# Fitting a helical minibinder to a methyltransferase surface

A surface built largely from loops poses a chemical problem: its exposed backbone needs hydrogen-bond partners, while the aromatic rings and acidic side chains nearby need quite different company. The target here, a methyltransferase domain protein from Planctomycetota, presented such a surface to a 65-residue minibinder. All structures and binding effects below were computed, and none were measured.

Target: MQPRELLRLWDEAESIWSQRQDDDAFHGYVSADFEAIHHSLRKLRKRTHTFLEWGSGLGVVAIMASRLGFDAYGIEVEPELVALADELAERFAATPTFAVGSFIPDDFDEQLANGDEFHKTVVTDRDAYGELDMELRDFDLVYAYPWPEEHGVFRNIVRTCGAKHTLLLRYDAREGLTLSRPAKNRPEASR

Starting binder: MTLFVKYMVEYIKYLVHRGYKKGFSTEEIAKDIMYRISGENAKYLTEEEVDFLYEKLKEILEKAR

Folding the sequences together gives this model.
């Protein structure tokens, strides 16, 4: 994407959120440094191909990834956000695939969650991986913007359900971008 | 307002929504969120910003009742 096109994308997303911030489906919008994210994705495209955004919202990061040449996917629980993300992607000539549902794999062992936030009614939403015709282990790169206490559990999901090569790019509102490979030390016999 | 304070406001909204969805009381939700604001997250906040977030919590809880 050209710099002007990126600025338009970011401005449109911000405008939609600003107009809809009182809508129940639009709760939890947070601003991120999209320029820094785009820069990191450009570098990572050289060694990663399949991309997944967890909690894709309006799909800005997945749209950027698609335009960079990733096979880009996004998972979002709110169907209204997915509909807007599809429309936004079309408008910016991007081809990410979005699915409605949970990004937590149905086979994730809840005992491995590092917080109790995930452990209660986890099965109220089925995972979206079946709709994508993918598994988490099919992704080279996962992007997430966790809440402060979710960073540990997000690493645990990739460590147990991702591939050994799967990279996790996290936006941390406190520390900025962090890249990790959570499953790198997993014993071969476990996958 | 800094990017981190905006993030924390949205985190409070998220926690309030989740807390009521799980059937917790307003008192339980308020106590939990005040604990999170004053914990590890306080390292990234000034005293003024912490006070602002407490006032924001009151506003959000009052609107959600």
């Amino acid at each position: 994407m050209q710099p002007r096109e990126l600025l338009r994308l970011w401005d449109e997303a911000e405008s939609i959120w600003s107009q809809r911030q009182d809508d129940d489906a639009f709760h939890g919008y947070v601003s991120a440094d999209f320029e820094a994210i785009h820069h990191s994705l450009r570098k990572l495209r050289k060694r990663t191909h399949t991309f997944l955004e967890w909690g894709s919202g309006l799909g800005v990061v997945a749209i950027m990834a698609s335009r960079l040449g990733f096979d880009a996917y996004g998972i979002e629980v709110e169907p209204e956000l997915v509909a807007l993300a599809d429309e936004l992607a079309e408008r910016f000539a991007a081809t990410p695939t979005f699915a409605v549902g949970s990004f937590i794999p149905d086979d994730f062992d809840e005992q491995l969650a590092n917080g109790d936030e995930f452990h209660k009614t986890v099965v109220t939403d089925r995972d979206a991986y079946g709709e994508l015709d993918m598994e988490l282990r099919d992704f080279d790169l996962v992007y997430a913007y966790p809440w402060p206490e979710e960073h540990g559990v997000f690493r645990n999901i990739v460590r147990t359900c991702g591939a050994k090569h799967t990279l996790l790019l996290r936006y941390d509102a406190r520390e900025g971008l962090t890249l990790s490979r959570p499953a790198k030390n997993r014993p071969e016999a476990s996958r | 307002m800094t990017l981190f304070v905006k993030y924390m406001v949205e985190y409070i909204k998220y926690l309030v929504h989740r807390g009521y969805k799980k059937g917790f009381s307003t008192e339980e939700i308020a106590k939990d969120i005040m604990y999170r604001i004053s914990g590890e997250n306080a390292k990234y906040l000034t005293e003024e910003e912490v006070d602002f977030l407490y006032e924001k919590l009151k506003e959000i809880l009052e609107k959600a009742r």

The binder's first helix supplied most of the contacts, lying against the target's H27–S31, Y145–E149 and A173–R174 stretches. Each mutant was made from the working design, meaning the best so far, and compared with it.

## 1. E10V+H17K

The binder's E10 touched target Y29 and V30 and hydrogen-bonded to the G28 backbone, while its H17 rested on target H27. The double mutant's predicted affinity stayed about level, so neither replacement was kept. V10 traded the hydrogen bond for packing against target G28, V30 and W147, and K17 bonded to H27 and the D24 backbone. Gains and losses may have cancelled.

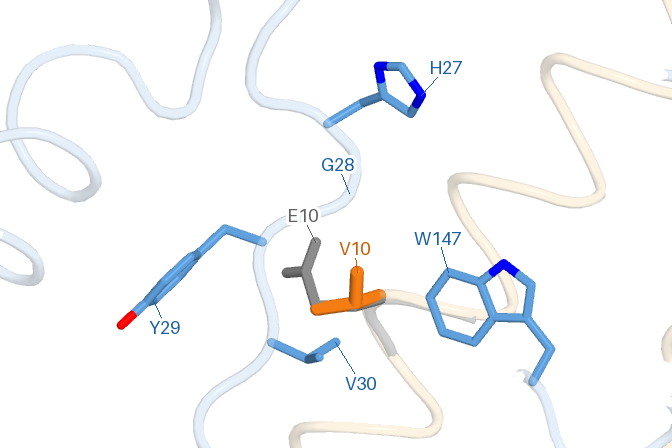
E10V beside target H27–V30 and W147, with the old side chain gray, the new one orange and the target blue. Here and below, any dashes link polar atoms that lie close in one sampled model; some don't hold up in repeat predictions, and the text doesn't count them.

## 2. Y7F

Binder Y7 nestled among target V30, Y145, W147, P148 and A173, hydrogen-bonding to the P146 backbone. Without its hydroxyl, predicted binding moved in neither direction, and tyrosine stayed. F7 lost the bond but kept the packing, suggesting that the ring mattered more.

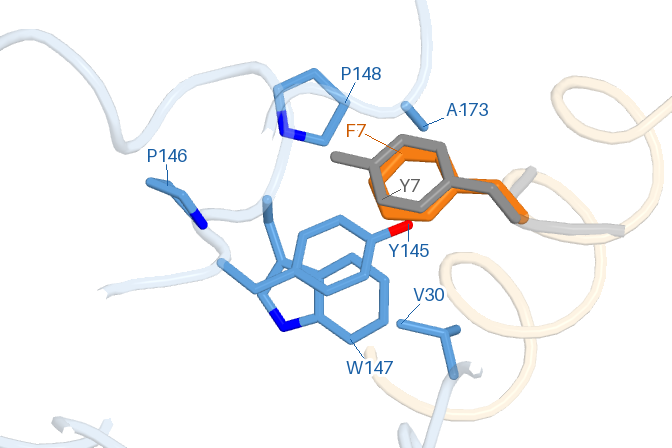
Y7F among target V30, Y145–P148 and A173.

## 3. E10P+Y11D+R36Y

Binder E10 lay against target G28–V30, Y11 covered W147–E149 and bonded to E149, and R36 formed a salt bridge with that same glutamate. The predicted outcome was a large loss, and the mutant was dropped. It could not be placed reliably on the target. Proline may have disrupted the helix, and aspartate may have repelled E149, but no single replacement could be blamed.

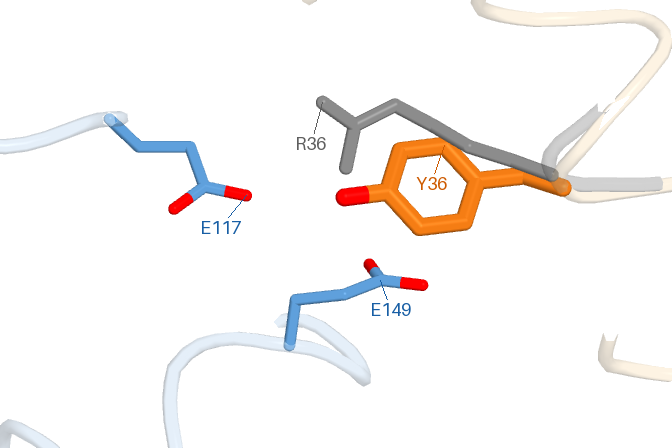
R36Y near target E117 and E149, with the mutant overlaid on the earlier design's pose.

## 4. F4Y+Y7R+Y44I

Binder F4 touched target A173 and R174, Y7 sat by Y145–P148, and Y44 leaned on R174 while bonding to E175. The modelled effect on binding was a reduction, so all three stayed unchanged. No dependable pose emerged. Putting a charge into Y7's largely nonpolar niche was one plausible cause.

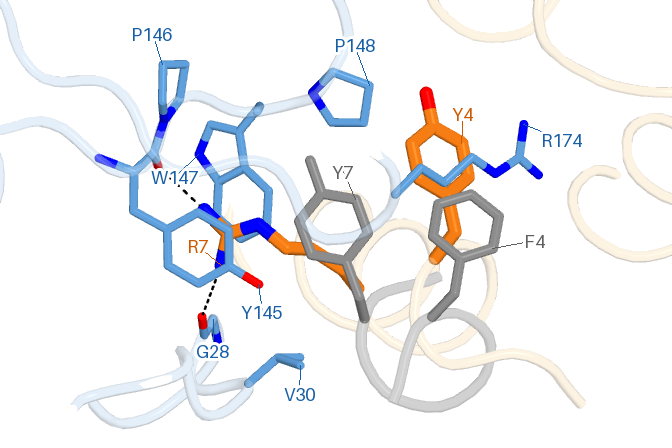
Y7R and F4Y with target V30, Y145–P148 and R174.

## 5. L3H

Binder L3 rested against target S31. With histidine there, predicted affinity held roughly steady, and leucine was retained. H3 touched target A173 instead, while binder K22 lost its bond to the target's E117 backbone. This position near the helix's start seemed to allow some freedom.

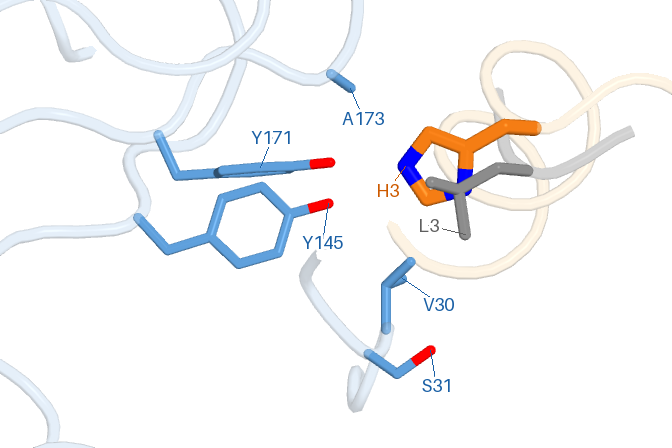
L3H near target S31, Y171 and A173.

## 6. F4E+E10L

Binder F4 lay on target A173 and R174, and E10 bonded to the G28 backbone. Predicted binding went sharply downward, and the pair was discarded. The binding geometry was uncertain. Since valine had been tolerated at position 10, losing the F4 ring was a reasonable suspect, though leucine's extra bulk could also have hurt.

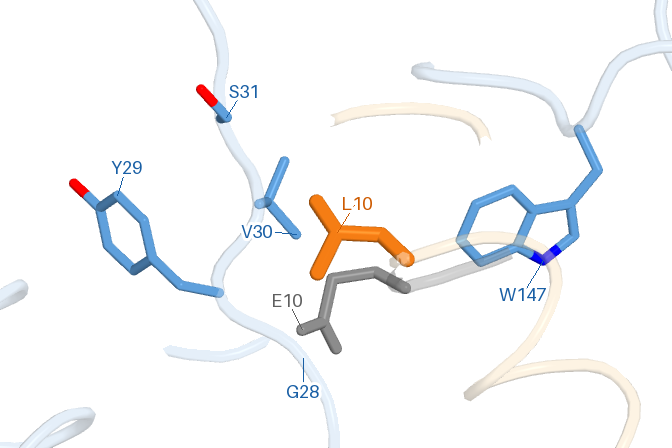
E10L beside target G28–S31 and W147.

## 7. E10K

This replacement reversed the charge of binder E10, beside target G28–V30. The computed outcome was a loss, and glutamate remained. With no trustworthy pose, contacts could not explain it, but lysine alone apparently suited this spot poorly.

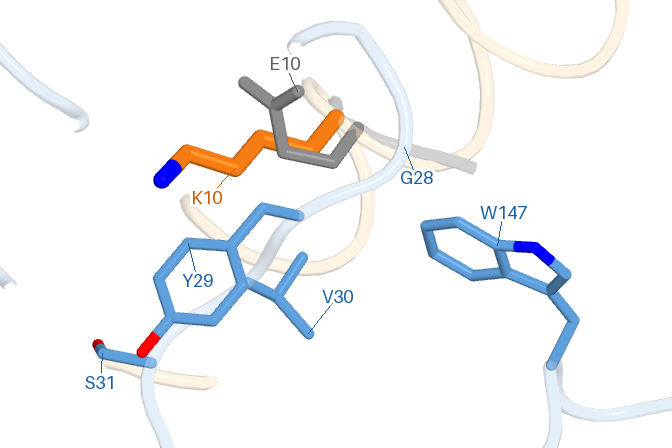
E10K beside target G28–S31 and W147.

## 8. Y14H

Binder Y14 packed against target W147. The predicted effect of histidine was an improvement, and this mutant became the working design. H14 kept the packing and added a hydrogen bond to W147, while binder R18 gained a salt bridge with target E149. A smaller, polar ring probably fitted the tryptophan better.

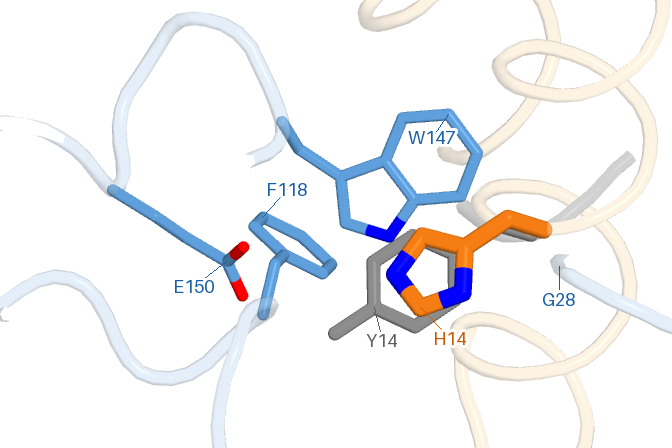
Y14H with target G28, F118, W147 and E150.

## 9. E10R+Y44P

In the updated model, binder E10 touched only target V30, and Y44 rested on R174. This mutant's predicted affinity sank below the working design's, so it was set aside. Yet R10 bonded to the target's F26 and Y29 backbone, and P44 still touched R174, adding a backbone bond. Proline may have strained the second helix, or positive charge at position 10 may have been unwelcome, as with lysine.

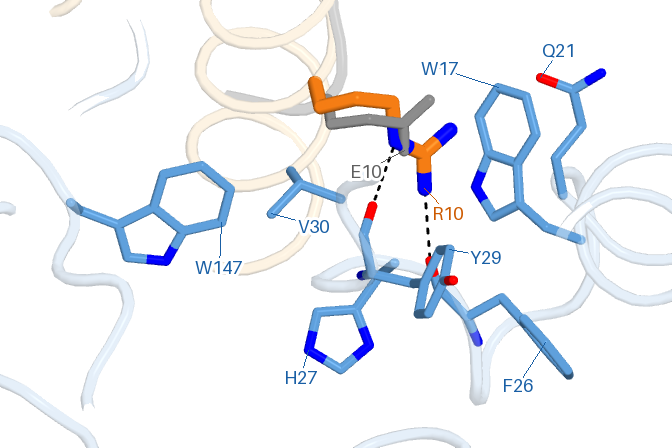
E10R with target W17, F26, H27, Y29 and V30.

## 10. E10Q+K13R+F24Y

Binder E10 touched target V30, K13 only grazed Q21 and H27, and F24 packed against F118. Predicted binding moved upward, and all three replacements were carried forward. Q10 packed against target W17 and V30 and bonded to the F26 and Y29 backbone. R13 lay on target H27 and bonded to the Q21, D23 and F26 backbone, while Y24 just brushed E117. Amide and guanidinium groups are good partners for exposed backbone, a likely explanation, although the replacements were not tested separately.

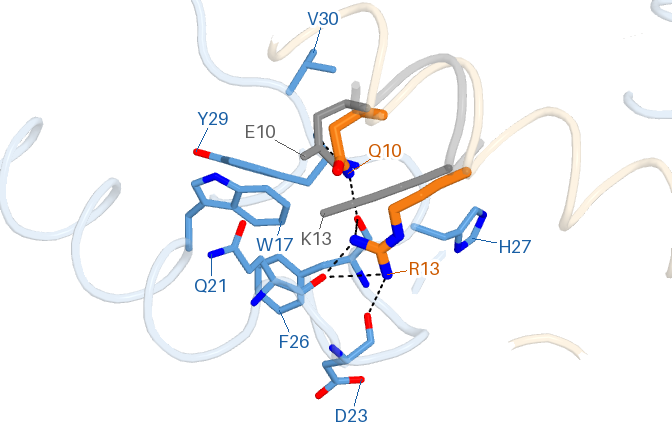
E10Q and K13R with target W17, Q21, D23, F26, H27, Y29 and V30.

## 11. N41Q+A42G

Binder N41 scarcely reached target P148, and A42 made no lasting contact. The modelled outcome was an improvement, giving a new working design. Q41 packed against P148, while G42 remained clear of the target. Glutamine's extra methylene may have closed a gap, though glycine could have contributed indirectly.

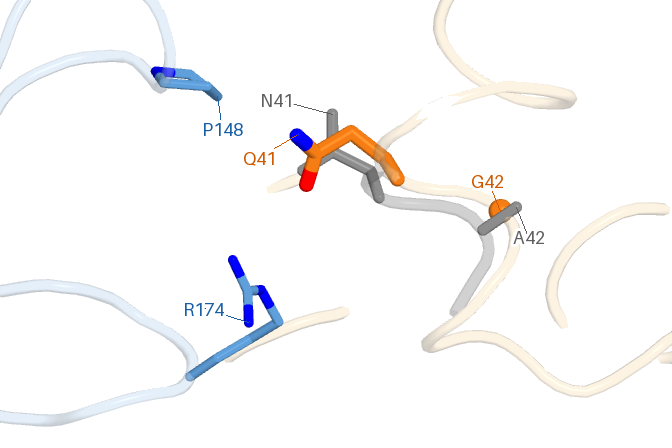
N41Q and A42G near target P148 and R174.

## 12. Y11N+D32S

Binder Y11 spanned target W147–E149, bonding to E149, and D32 touched F118. The predicted effect was a large reduction, and neither replacement survived. S32 still touched F118, but N11 reached only W147, and binder R36 switched its salt bridge from target D116 to E149. Losing tyrosine's broad ring and long reach seemed the likeliest cause.

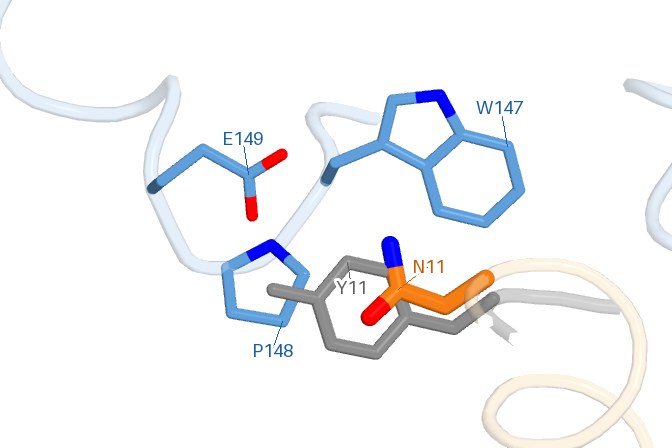
Y11N beside target W147, P148 and E149.

## 13. R36K+I60T

Binder R36 now paired with target D116 and both packed against and bonded to H119, while I60 had no stable target contact. Predicted affinity rose, and the working design took both replacements. K36 merely skimmed H119 and T60 stayed off the target, so the contacts did not explain the gain.

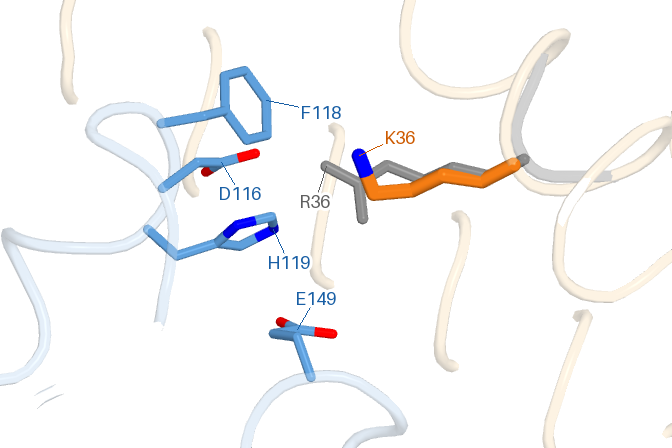
R36K with target D116, F118, H119 and E149.

## 14. K36R

This replacement restored arginine where binder K36 lightly touched target H119. Predicted binding showed no clear shift, so lysine stayed. R36 formed a salt bridge with target E149, to no evident benefit. With either residue serving here, the previous gain probably came from I60T, perhaps through the binder's own fold.

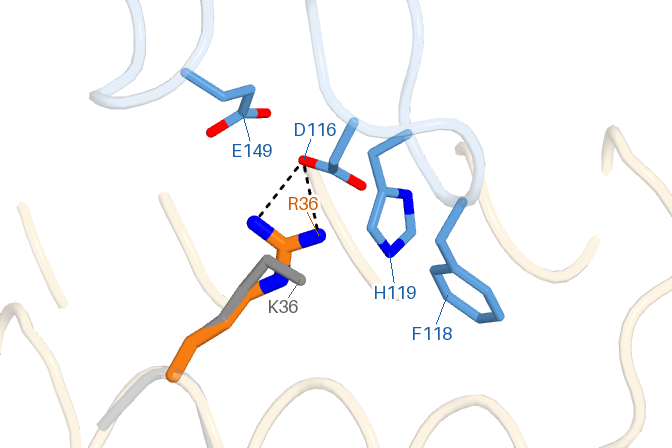
K36R with target D116, F118, H119 and E149.

## 15. L3K+K22R

Binder L3 now rested on target D33, and K22 bonded to the E117 and F118 backbone. The computed outcome was a loss, leaving the working design unchanged. K3 only brushed target D33, Y171 and A173, and R22 kept just the E117 bond. Either weakened contact could have been responsible.

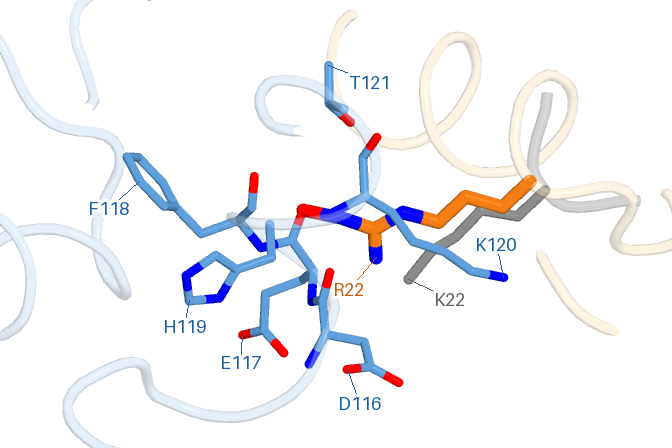
K22R beside target D116–T121.

## 16. Y7V+R13K

Binder Y7 packed among target Y145, W147, P148 and A173 and bonded to the P146 backbone, while R13 gripped the Q21 and D23 backbone and lay on H27. The predicted effect was a steep reduction, and the mutant was rejected. V7 lost Y145 and the P146 bond, K13 made only glancing contacts, and binder Q10 lost its bonds to target F26 and Y29. Both the ring cluster and the backbone network had thinned, so both replacements may have contributed.

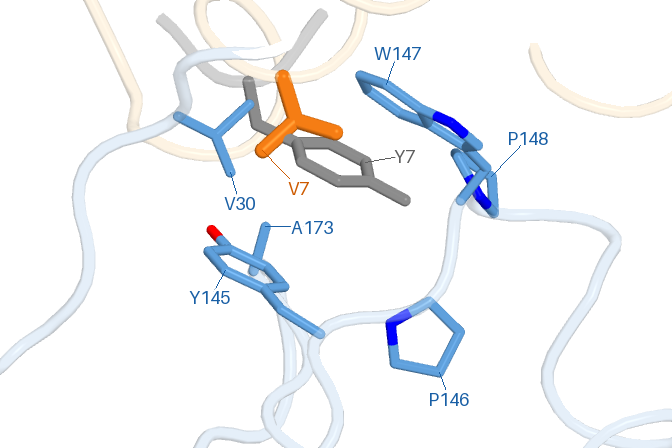
Y7V among target V30, Y145–P148 and A173.

## The resulting design

Mutant 13 was the best overall, carrying E10Q+K13R+Y14H+F24Y+R36K+N41Q+A42G+I60T. It had a confidently modelled interface and was predicted to bind far better than the starting design.

Final binder: MTLFVKYMVQYIRHLVHRGYKKGYSTEEIAKDIMYKISGEQGKYLTEEEVDFLYEKLKETLEKAR

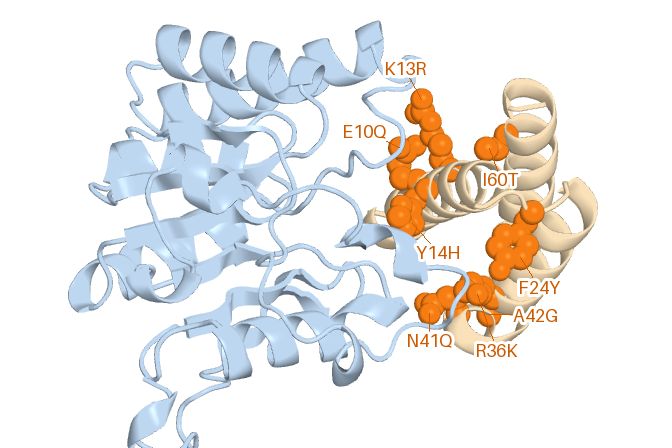
The final complex, with the target pale blue, the binder pale orange and the side chains that differ from the start as orange spheres.

## What this target wants

The predictions favored aromatic rings around the target's Y145–E149 stretch: tyrosine or phenylalanine at binder position 7, tyrosine at 11 to reach E149, and histidine at 14 to bond with W147. Against the target's Q21–V30 loop, they favored neutral Q10 together with R13, both hydrogen-bonding to backbone.

Around that core, the favored design placed binder F4 and Y44 on target R174, Q41 on P148, and K22 on the E117–F118 backbone. Binder position 36 accepted lysine or arginine, and its extra salt bridge brought no predicted gain.

The predictions argued against lysine at binder position 10. They also disfavored mutants that removed the rings at 4, 7 or 11, or put proline in a helix, although those changes were only tested in combination with others.